User: A tryptophan on a helix, near an arginine and a phenylalanine, marks this site on a YCII-related domain-containing protein from Actinomycetota. The binder is a nanobody, and both chains are numbered sequentially.

Target: MKYAMLIYGDDSQWVDLPGEEKVKLRAEEMPRWVALFEELQKADPDVSGHELDGRTTAKVVRVRDGERIVTDGPFAETKEVVGGVFLADLPDLDEAIRLASQIPVAEMGSIEIRPVVQ

Starting nanobody: EVQLLESGGGLVQPGGSLRLSCAASGRDFSLIRMAWFRQAPGKERELVSEINYKGITDYADSVKGRFTISRDNSKNTLYLQMNSLKPEDTAVYYCNAAVLGRWIFSDYWGQGTLVTVSS

In silico complex, binder last:
Amino acid sequence: MKYAMLIYGDDSQWVDLPGEEKVKLRAEEMPRWVALFEELQKADPDVSGHELDGRTTAKVVRVRDGERIVTDGPFAETKEVVGGVFLADLPDLDEAIRLASQIPVAEMGSIEIRPVVQ
Amino acid sequence: EVQLLESGGGLVQPGGSLRLSCAASGRDFSLIRMAWFRQAPGKERELVSEINYKGITDYADSVKGRFTISRDNSKNTLYLQMNSLKPEDTAVYYCNAAVLGRWIFSDYWGQGTLVTVSS
């Protein structure tokens, strides 16, 4: 079954880090991502990931009474905003949860898992 | 954003050799792995070879012993040395990179370079 994994995080936690801390964090995260990517690719060779740009680039569009309304920023004012998405064809939800728990940002943010309507 | 530019494709006789290059450019990025894919006419795209950020390589069975993937980290360039080329190696060859961003990986693709192996 195909699952969407929505990566939520507080971008200010990354942006506000000193450069030395960013380098150290990345060095710790890289081997974890490599191992996870290898597992994802074995389960779904077509797995694809898409990182979204920061919350300040977001636009929200609505149409009310025939009038287009455009506002800046993400729809909800929360500390965590969606920063990425990937789709993976996985055996079941238990496997999706297991793999999502290995995503480094899950320790400081959230991973929302949704089955894709088939 | 990462941009990938392939080069080195062309026409070669069976038994010949070619070296493909893929130059990666863009803002500061962390490469999880790079890979060569190929797509022959009427066929699905297939993985040819890959190399992860630690330099560990893997190859499709059909190219083992004939193709060698390598990477020059100082130039952010991926190579595919193709020896003992066969007509069945004829395809458009694509460079692919999995790049770790802030939260997640993203895939980037080059536009492809044509390799034709023909008498």

How do they meet?

Expert: All structures and binding changes here are computed, not measured. The binder's Leu100, Ile104 and Phe105, in CDR3, rest against that tryptophan, the target's Trp33. CDR1 reaches the target's Arg26 and Phe37, and CDR2 its Met30 and Val34.

User: Label the binder mutant with p.Asn52Asp and p.Trp103Phe as gain, loss or neutral for binding.

Expert: A predicted gain, making it the running best. In CDR3, Phe103 keeps tryptophan's contacts with the target's Gly9, Asp11, Gly83 and Val105 and adds a backbone hydrogen bond to Glu51. The smaller ring may seat the loop better. In CDR2, Asn52 only grazes the target, and Asp52 sits near the like-charged Glu38, which hardly explains a gain. Neither substitution is tested alone.

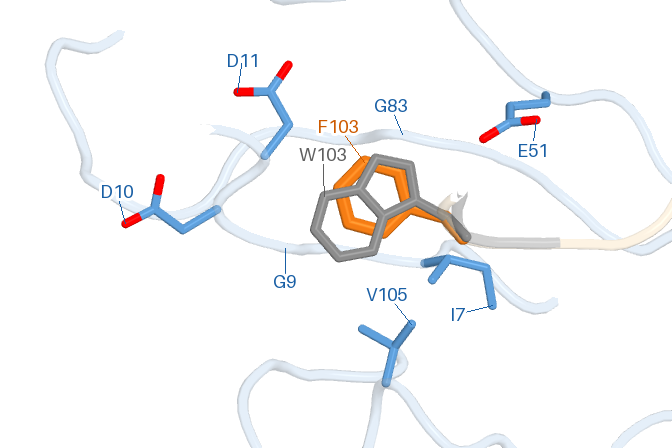
The p.Trp103Phe substitution near the target's Gly9, Asp11 and Val105, with the old side chain gray, the new one orange and target residues blue. These views use one predicted model apiece and draw its polar contacts as dashes; the text goes by what most predictions agree on, which may be fewer bonds.

User: What verdict would you give p.Leu31Trp with p.Ile32Phe?

Expert: Very unfavourable; predicted binding falls far below the running best. In CDR1, Leu31 has no steady contact, while Ile32 lies against the target's Val34 and Phe37. The mutant cannot be placed reliably, so crowding by the larger rings is only a guess.

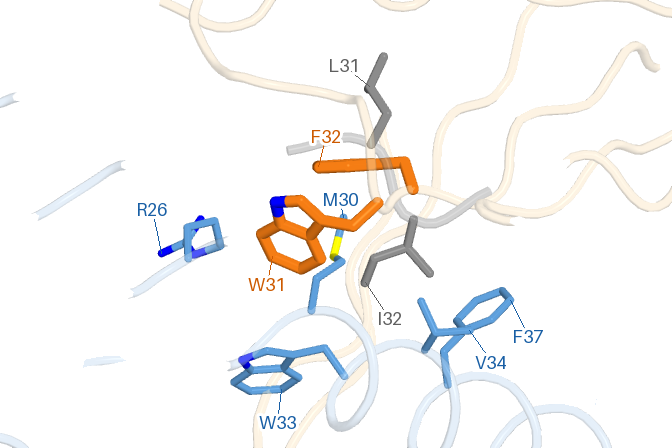
The p.Leu31Trp and p.Ile32Phe substitutions overlaid on the earlier pose, near the target's Val34 and Phe37.

User: Say we engineer in p.Arg102Leu and p.Phe103His. Gain, loss or no real change?

Expert: A large predicted loss, with no trustworthy pose. Leucine cannot form Arg102's salt bridges to the target's Asp11 and Glu51, and histidine is more polar than the ring it replaces against Val105. Either could matter.

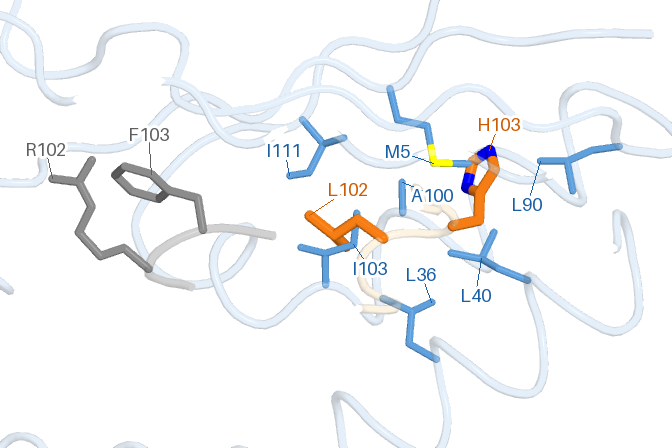
The p.Arg102Leu and p.Phe103His substitutions overlaid on the earlier pose, with the target's Met5, Leu36 and Ile103.

User: How would you label p.Arg102Leu paired with p.Ile104Thr?

Expert: Neutral in the prediction, so the running best stays. Leu102 gives up the salt bridges but still touches the target's Trp14. Thr104 loses isoleucine's packing on Ile7 and Val85, keeps Phe86, and hydrogen-bonds to Glu51, which may compensate. Leucine is tolerated here, casting suspicion on His103 in the previous mutant.

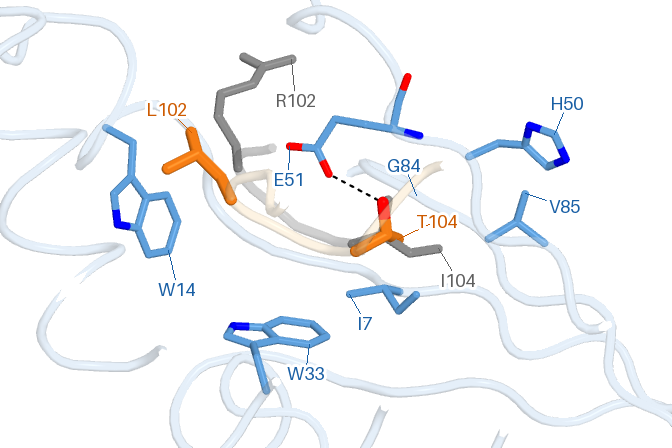
The p.Arg102Leu and p.Ile104Thr substitutions beside the target's Trp14, His50 and Glu51.

User: What is the verdict on p.Ile104Asp with p.Phe105Ser?

Expert: Strongly unfavourable; computed binding drops and the pose is uncertain. In the running best, Ile104 covers the target's strand residues Ile7, Val85 and Phe86, and Phe105 lies against Trp33, Phe37 and Leu40. Putting a negative charge near Glu51 and removing the ring probably undoes this hydrophobic core.

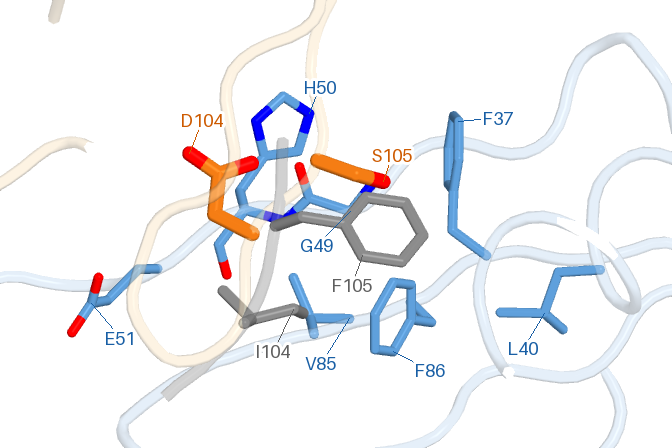
The p.Ile104Asp and p.Phe105Ser substitutions near the target's Phe37, Glu51 and Phe86.

User: Suppose we make p.Arg102Lys and p.Ile104Lys. Any real change?

Expert: Yes, a large predicted loss, without a dependable pose. Lys102 retains the charge that pairs with the target's Asp11 and Glu51, though not arginine's shape. Lys104 brings a charge to a largely nonpolar patch, and burying it is the likelier problem.

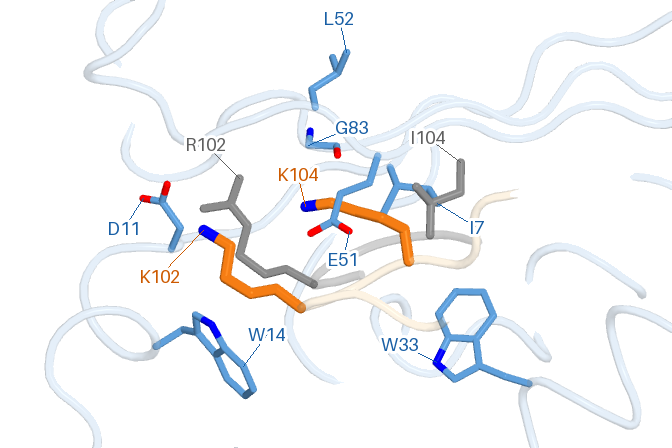
The p.Arg102Lys and p.Ile104Lys substitutions near the target's Ile7, Asp11 and Glu51.

User: Gain, loss or neutral for p.Gly101Val with p.Arg102Lys?

Expert: A heavy predicted loss, with no clear binding arrangement. Gly101 normally hydrogen-bonds through its backbone to the target's Arg26. Branched valine may restrict the shape of CDR3, but Lys102 appears in both of these poor mutants and could share the blame.

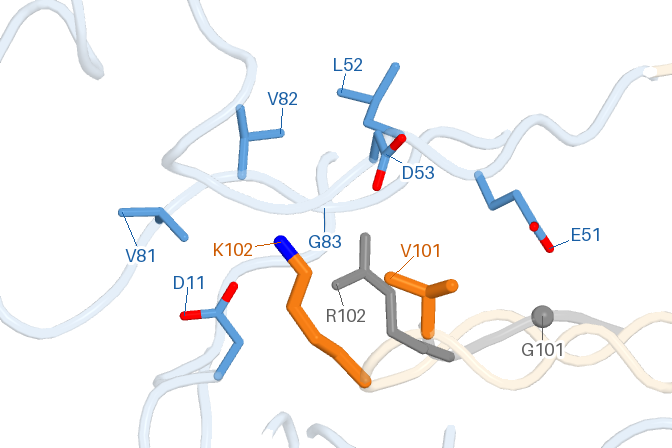
The p.Gly101Val and p.Arg102Lys substitutions near the target's Asp11, Glu51 and Leu52.

User: Your verdict on p.Asp28Tyr with p.Leu31Phe?

Expert: Unfavourable; predicted binding goes down. In CDR1, Asp28 forms a salt bridge with the target's Lys22, whereas Tyr28 leans on Arg26. Phe31 merely brushes Met30. The added packing seems a poor trade for the charge pair.

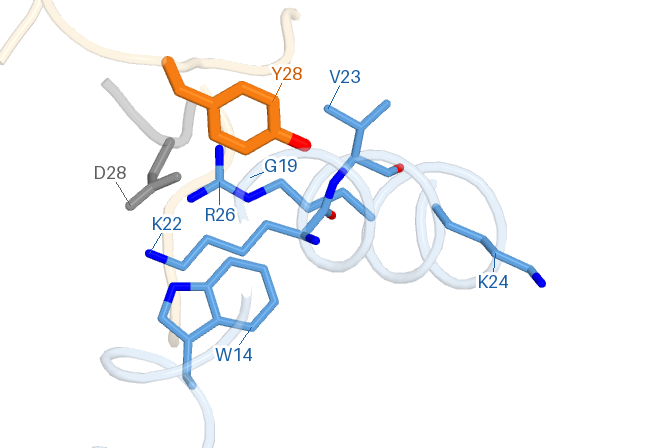
The p.Asp28Tyr substitution near the target's Lys22 and Arg26.

User: Say we introduce p.Leu100Met and p.Gly101Ala. What happens to binding?

Expert: It is predicted to fall sharply, and the placement is unreliable. Leu100 nestles against the target's Arg26, Met30 and Trp33, and both original backbones hydrogen-bond to Arg26. A more flexible side chain followed by a less flexible backbone might unsettle this stretch.

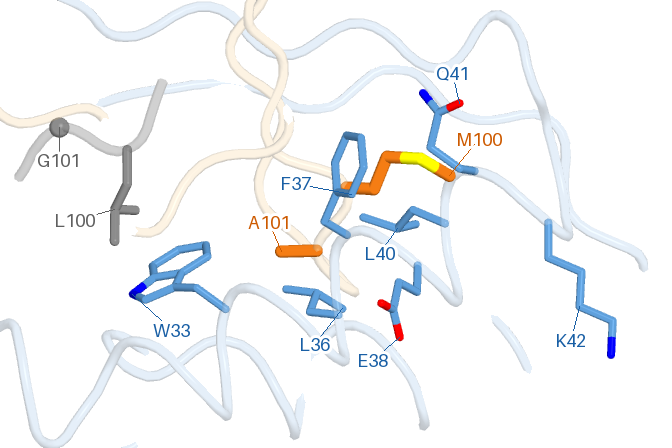
The p.Leu100Met and p.Gly101Ala substitutions overlaid on the earlier pose, with the target's Trp33, Leu36 and Phe37.

User: Which label fits p.Ser30Thr with p.Gly101Ala?

Expert: A large computed loss, again lacking a credible pose. In the running best, Ser30 of CDR1 and Gly101 both contact the target's Arg26. Each substitution adds just a methyl group, so the size of the drop is hard to explain, although replacing the glycine is a recurring suspect.

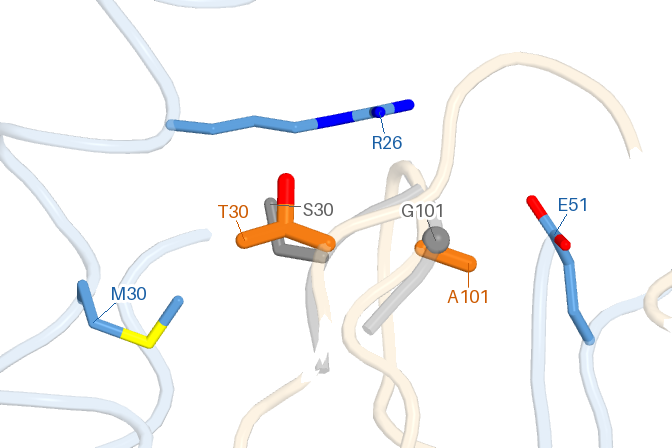
The p.Ser30Thr and p.Gly101Ala substitutions near the target's Arg26, Met30 and Glu51.

User: What verdict do p.Lys54Glu and p.Asp107Lys get?

Expert: Favourable; predicted binding rises, and this mutant becomes the running best. In CDR3, Asp107 only skims the target's Val47 and Gly49. Lys107 lies along Phe37 and Ser48 and hydrogen-bonds to Gln41 and the backbones of Pro45, Val47 and Ser48. Its long, amine-tipped chain suits a loop offering carbonyl oxygens. The binder's Phe105 also gains a backbone bond to Gly49. Glu54 in CDR2 scarcely reaches Pro31, so Lys107 looks the likelier contributor, though it is not isolated.

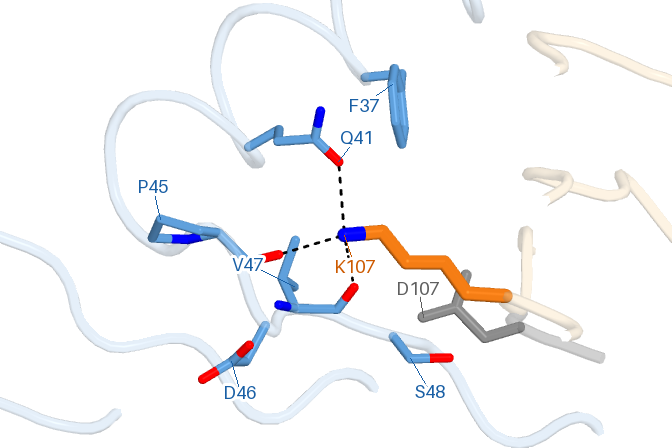
The p.Asp107Lys substitution beside the target's Phe37, Gln41, Pro45 and Val47.

User: Suppose we add p.Ile104Tyr and p.Ser106Tyr. Gain, loss or no real change?

Expert: A large predicted loss, with no convincing pose. Ile104 fits against the target's strands, and Ser106 hydrogen-bonds to the backbone of Gly49. Tyrosines may be too bulky where CDR3 runs so close to the target.

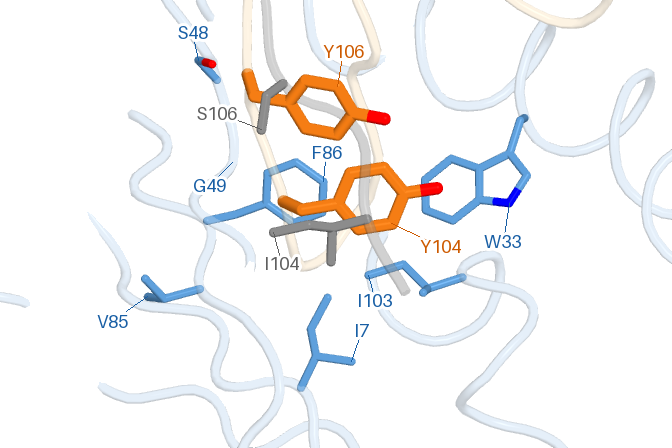
The p.Ile104Tyr and p.Ser106Tyr substitutions overlaid on the earlier pose, near the target's Ile7, Gly49 and Phe86.

User: Label the mutant carrying p.Gly101Met and p.Phe103Val.

Expert: A predicted loss. Met101 keeps the backbone bond to the target's Arg26 and reaches Glu51, so a side chain can fit there. Val103 still touches Ile7 and Val105 but loses the ring's contacts with Gly9, Asp11 and Gly83, plausibly leaving that space underfilled.

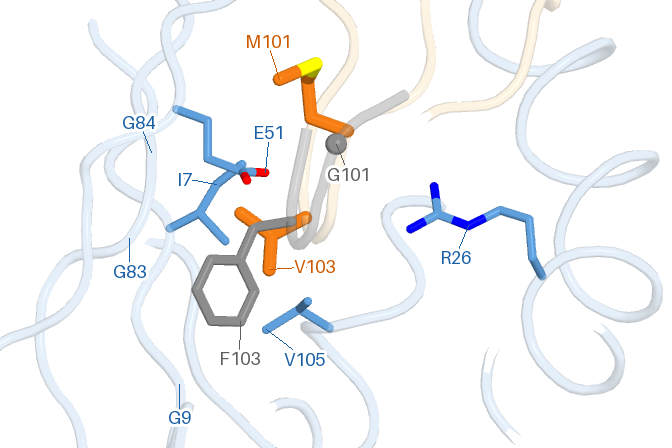
The p.Gly101Met and p.Phe103Val substitutions near the target's Ile7, Arg26 and Val105.

User: And the verdict for p.Asp52Thr with p.Lys107Arg?

Expert: Unfavourable; modelled binding goes down. Thr52 removes the like-charge pairing with the target's Glu38 but loses contact with Val34. Arg107 retains the hydrogen bonds along the target's loop, yet gives up the Gln41 bond and the packing on Phe37 and Ser48. Positive charge alone seems insufficient.

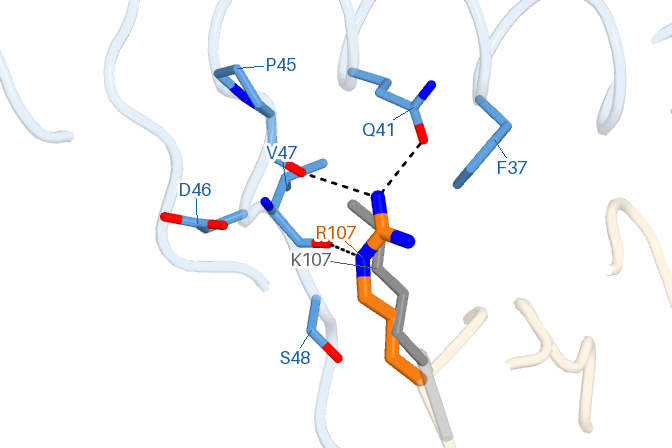
The p.Lys107Arg substitution beside the target's Phe37, Gln41 and Ser48.

User: Say we try p.Leu31Ile and p.Gly101Ala. Does binding change?

Expert: Yes, a loss is predicted. Ile31 grazes the target's Met30 just as leucine does. Ala101 touches Glu51 but drops the backbone bond to Arg26, and the binder's Ile32 loses contact with Trp33. The clearer local change is at the glycine.

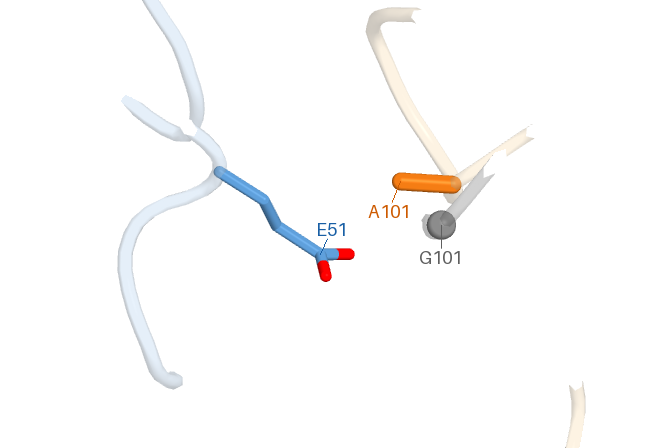
The p.Gly101Ala substitution beside the target's Glu51.

User: How do you label p.Tyr53Lys with p.Phe105Trp?

Expert: A large predicted loss. In CDR2, Lys53 contacts the target's Met30 as tyrosine does. Trp105 keeps Trp33, Phe37 and Leu40 but loses Phe86 and the backbone bond to Gly49. The larger ring may seat poorly, though the lysine could also contribute.

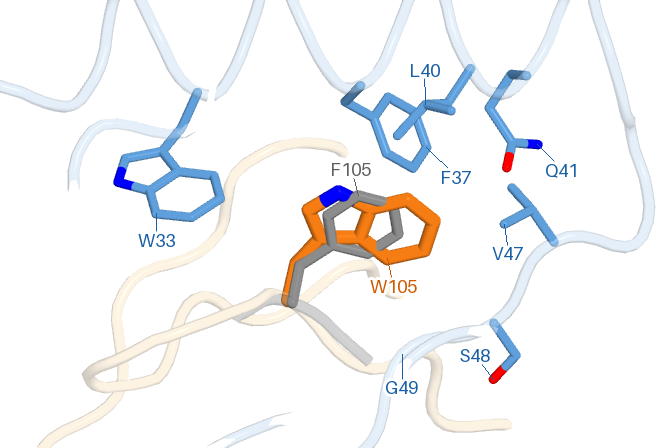
The p.Phe105Trp substitution among the target's Trp33, Phe37, Leu40 and Gly49.

User: What verdict would you give p.Arg33Phe with p.Gly101Ala?

Expert: Unfavourable; computed binding declines. In CDR1, Phe33 extends arginine's packing on the target's Phe37 to Val34 and Glu38. Ala101 keeps the Arg26 bond this time, but the neighbouring Arg102 loses its salt bridges to Asp11 and Glu51, perhaps because the loop shifts.

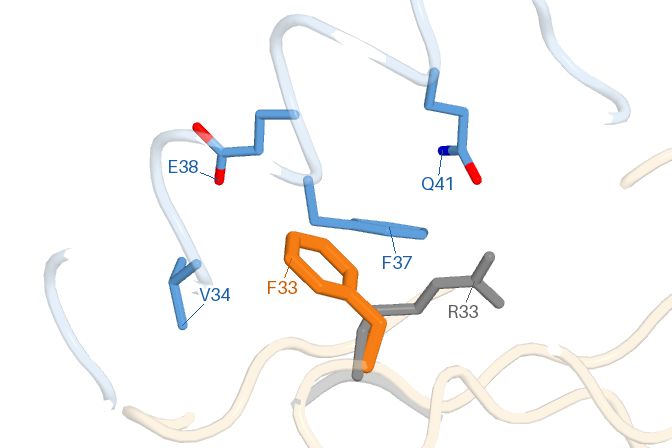
The p.Arg33Phe substitution near the target's Val34, Phe37 and Glu38.

User: Which design comes out best overall?

Expert: The one carrying p.Asn52Asp, p.Lys54Glu, p.Trp103Phe and p.Asp107Lys. It is predicted to bind far better than the start, with moderate confidence in its interface.

Final nanobody: EVQLLESGGGLVQPGGSLRLSCAASGRDFSLIRMAWFRQAPGKERELVSEIDYEGITDYADSVKGRFTISRDNSKNTLYLQMNSLKPEDTAVYYCNAAVLGRFIFSKYWGQGTLVTVSS

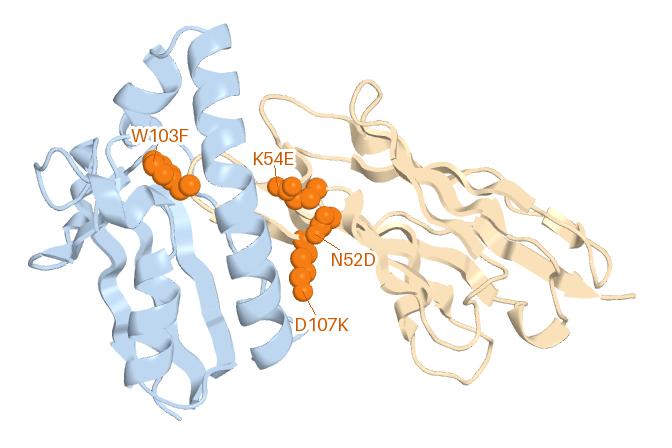
The final complex, with the target pale blue, the binder pale orange and the substituted side chains as orange spheres.

User: What does this target want from a binder?

Expert: The predictions favor an interface carried by CDR3. The binder's Phe103 covers the target's Gly9 and Val105, Ile104 sits on Ile7 and Phe86, and Phe105 meets Trp33, Phe37 and Leu40. Position 104 appears to need a compact, uncharged side chain, with threonine tolerated alongside Leu102. Lysine at 107 suits the target's Gln41 and adjoining loop. Arg102 pairs with the target's acids but is not indispensable. In CDR1, the predictions favor keeping Asp28, Ser30 and Ile32.

They disfavor charge or bulk at 104, moving away from phenylalanine at 103 or 105, and extra aromatic rings in CDR1. Every mutant that replaces Gly101 also fares worse. Because the substitutions all come in pairs, these preferences for individual positions remain inferences.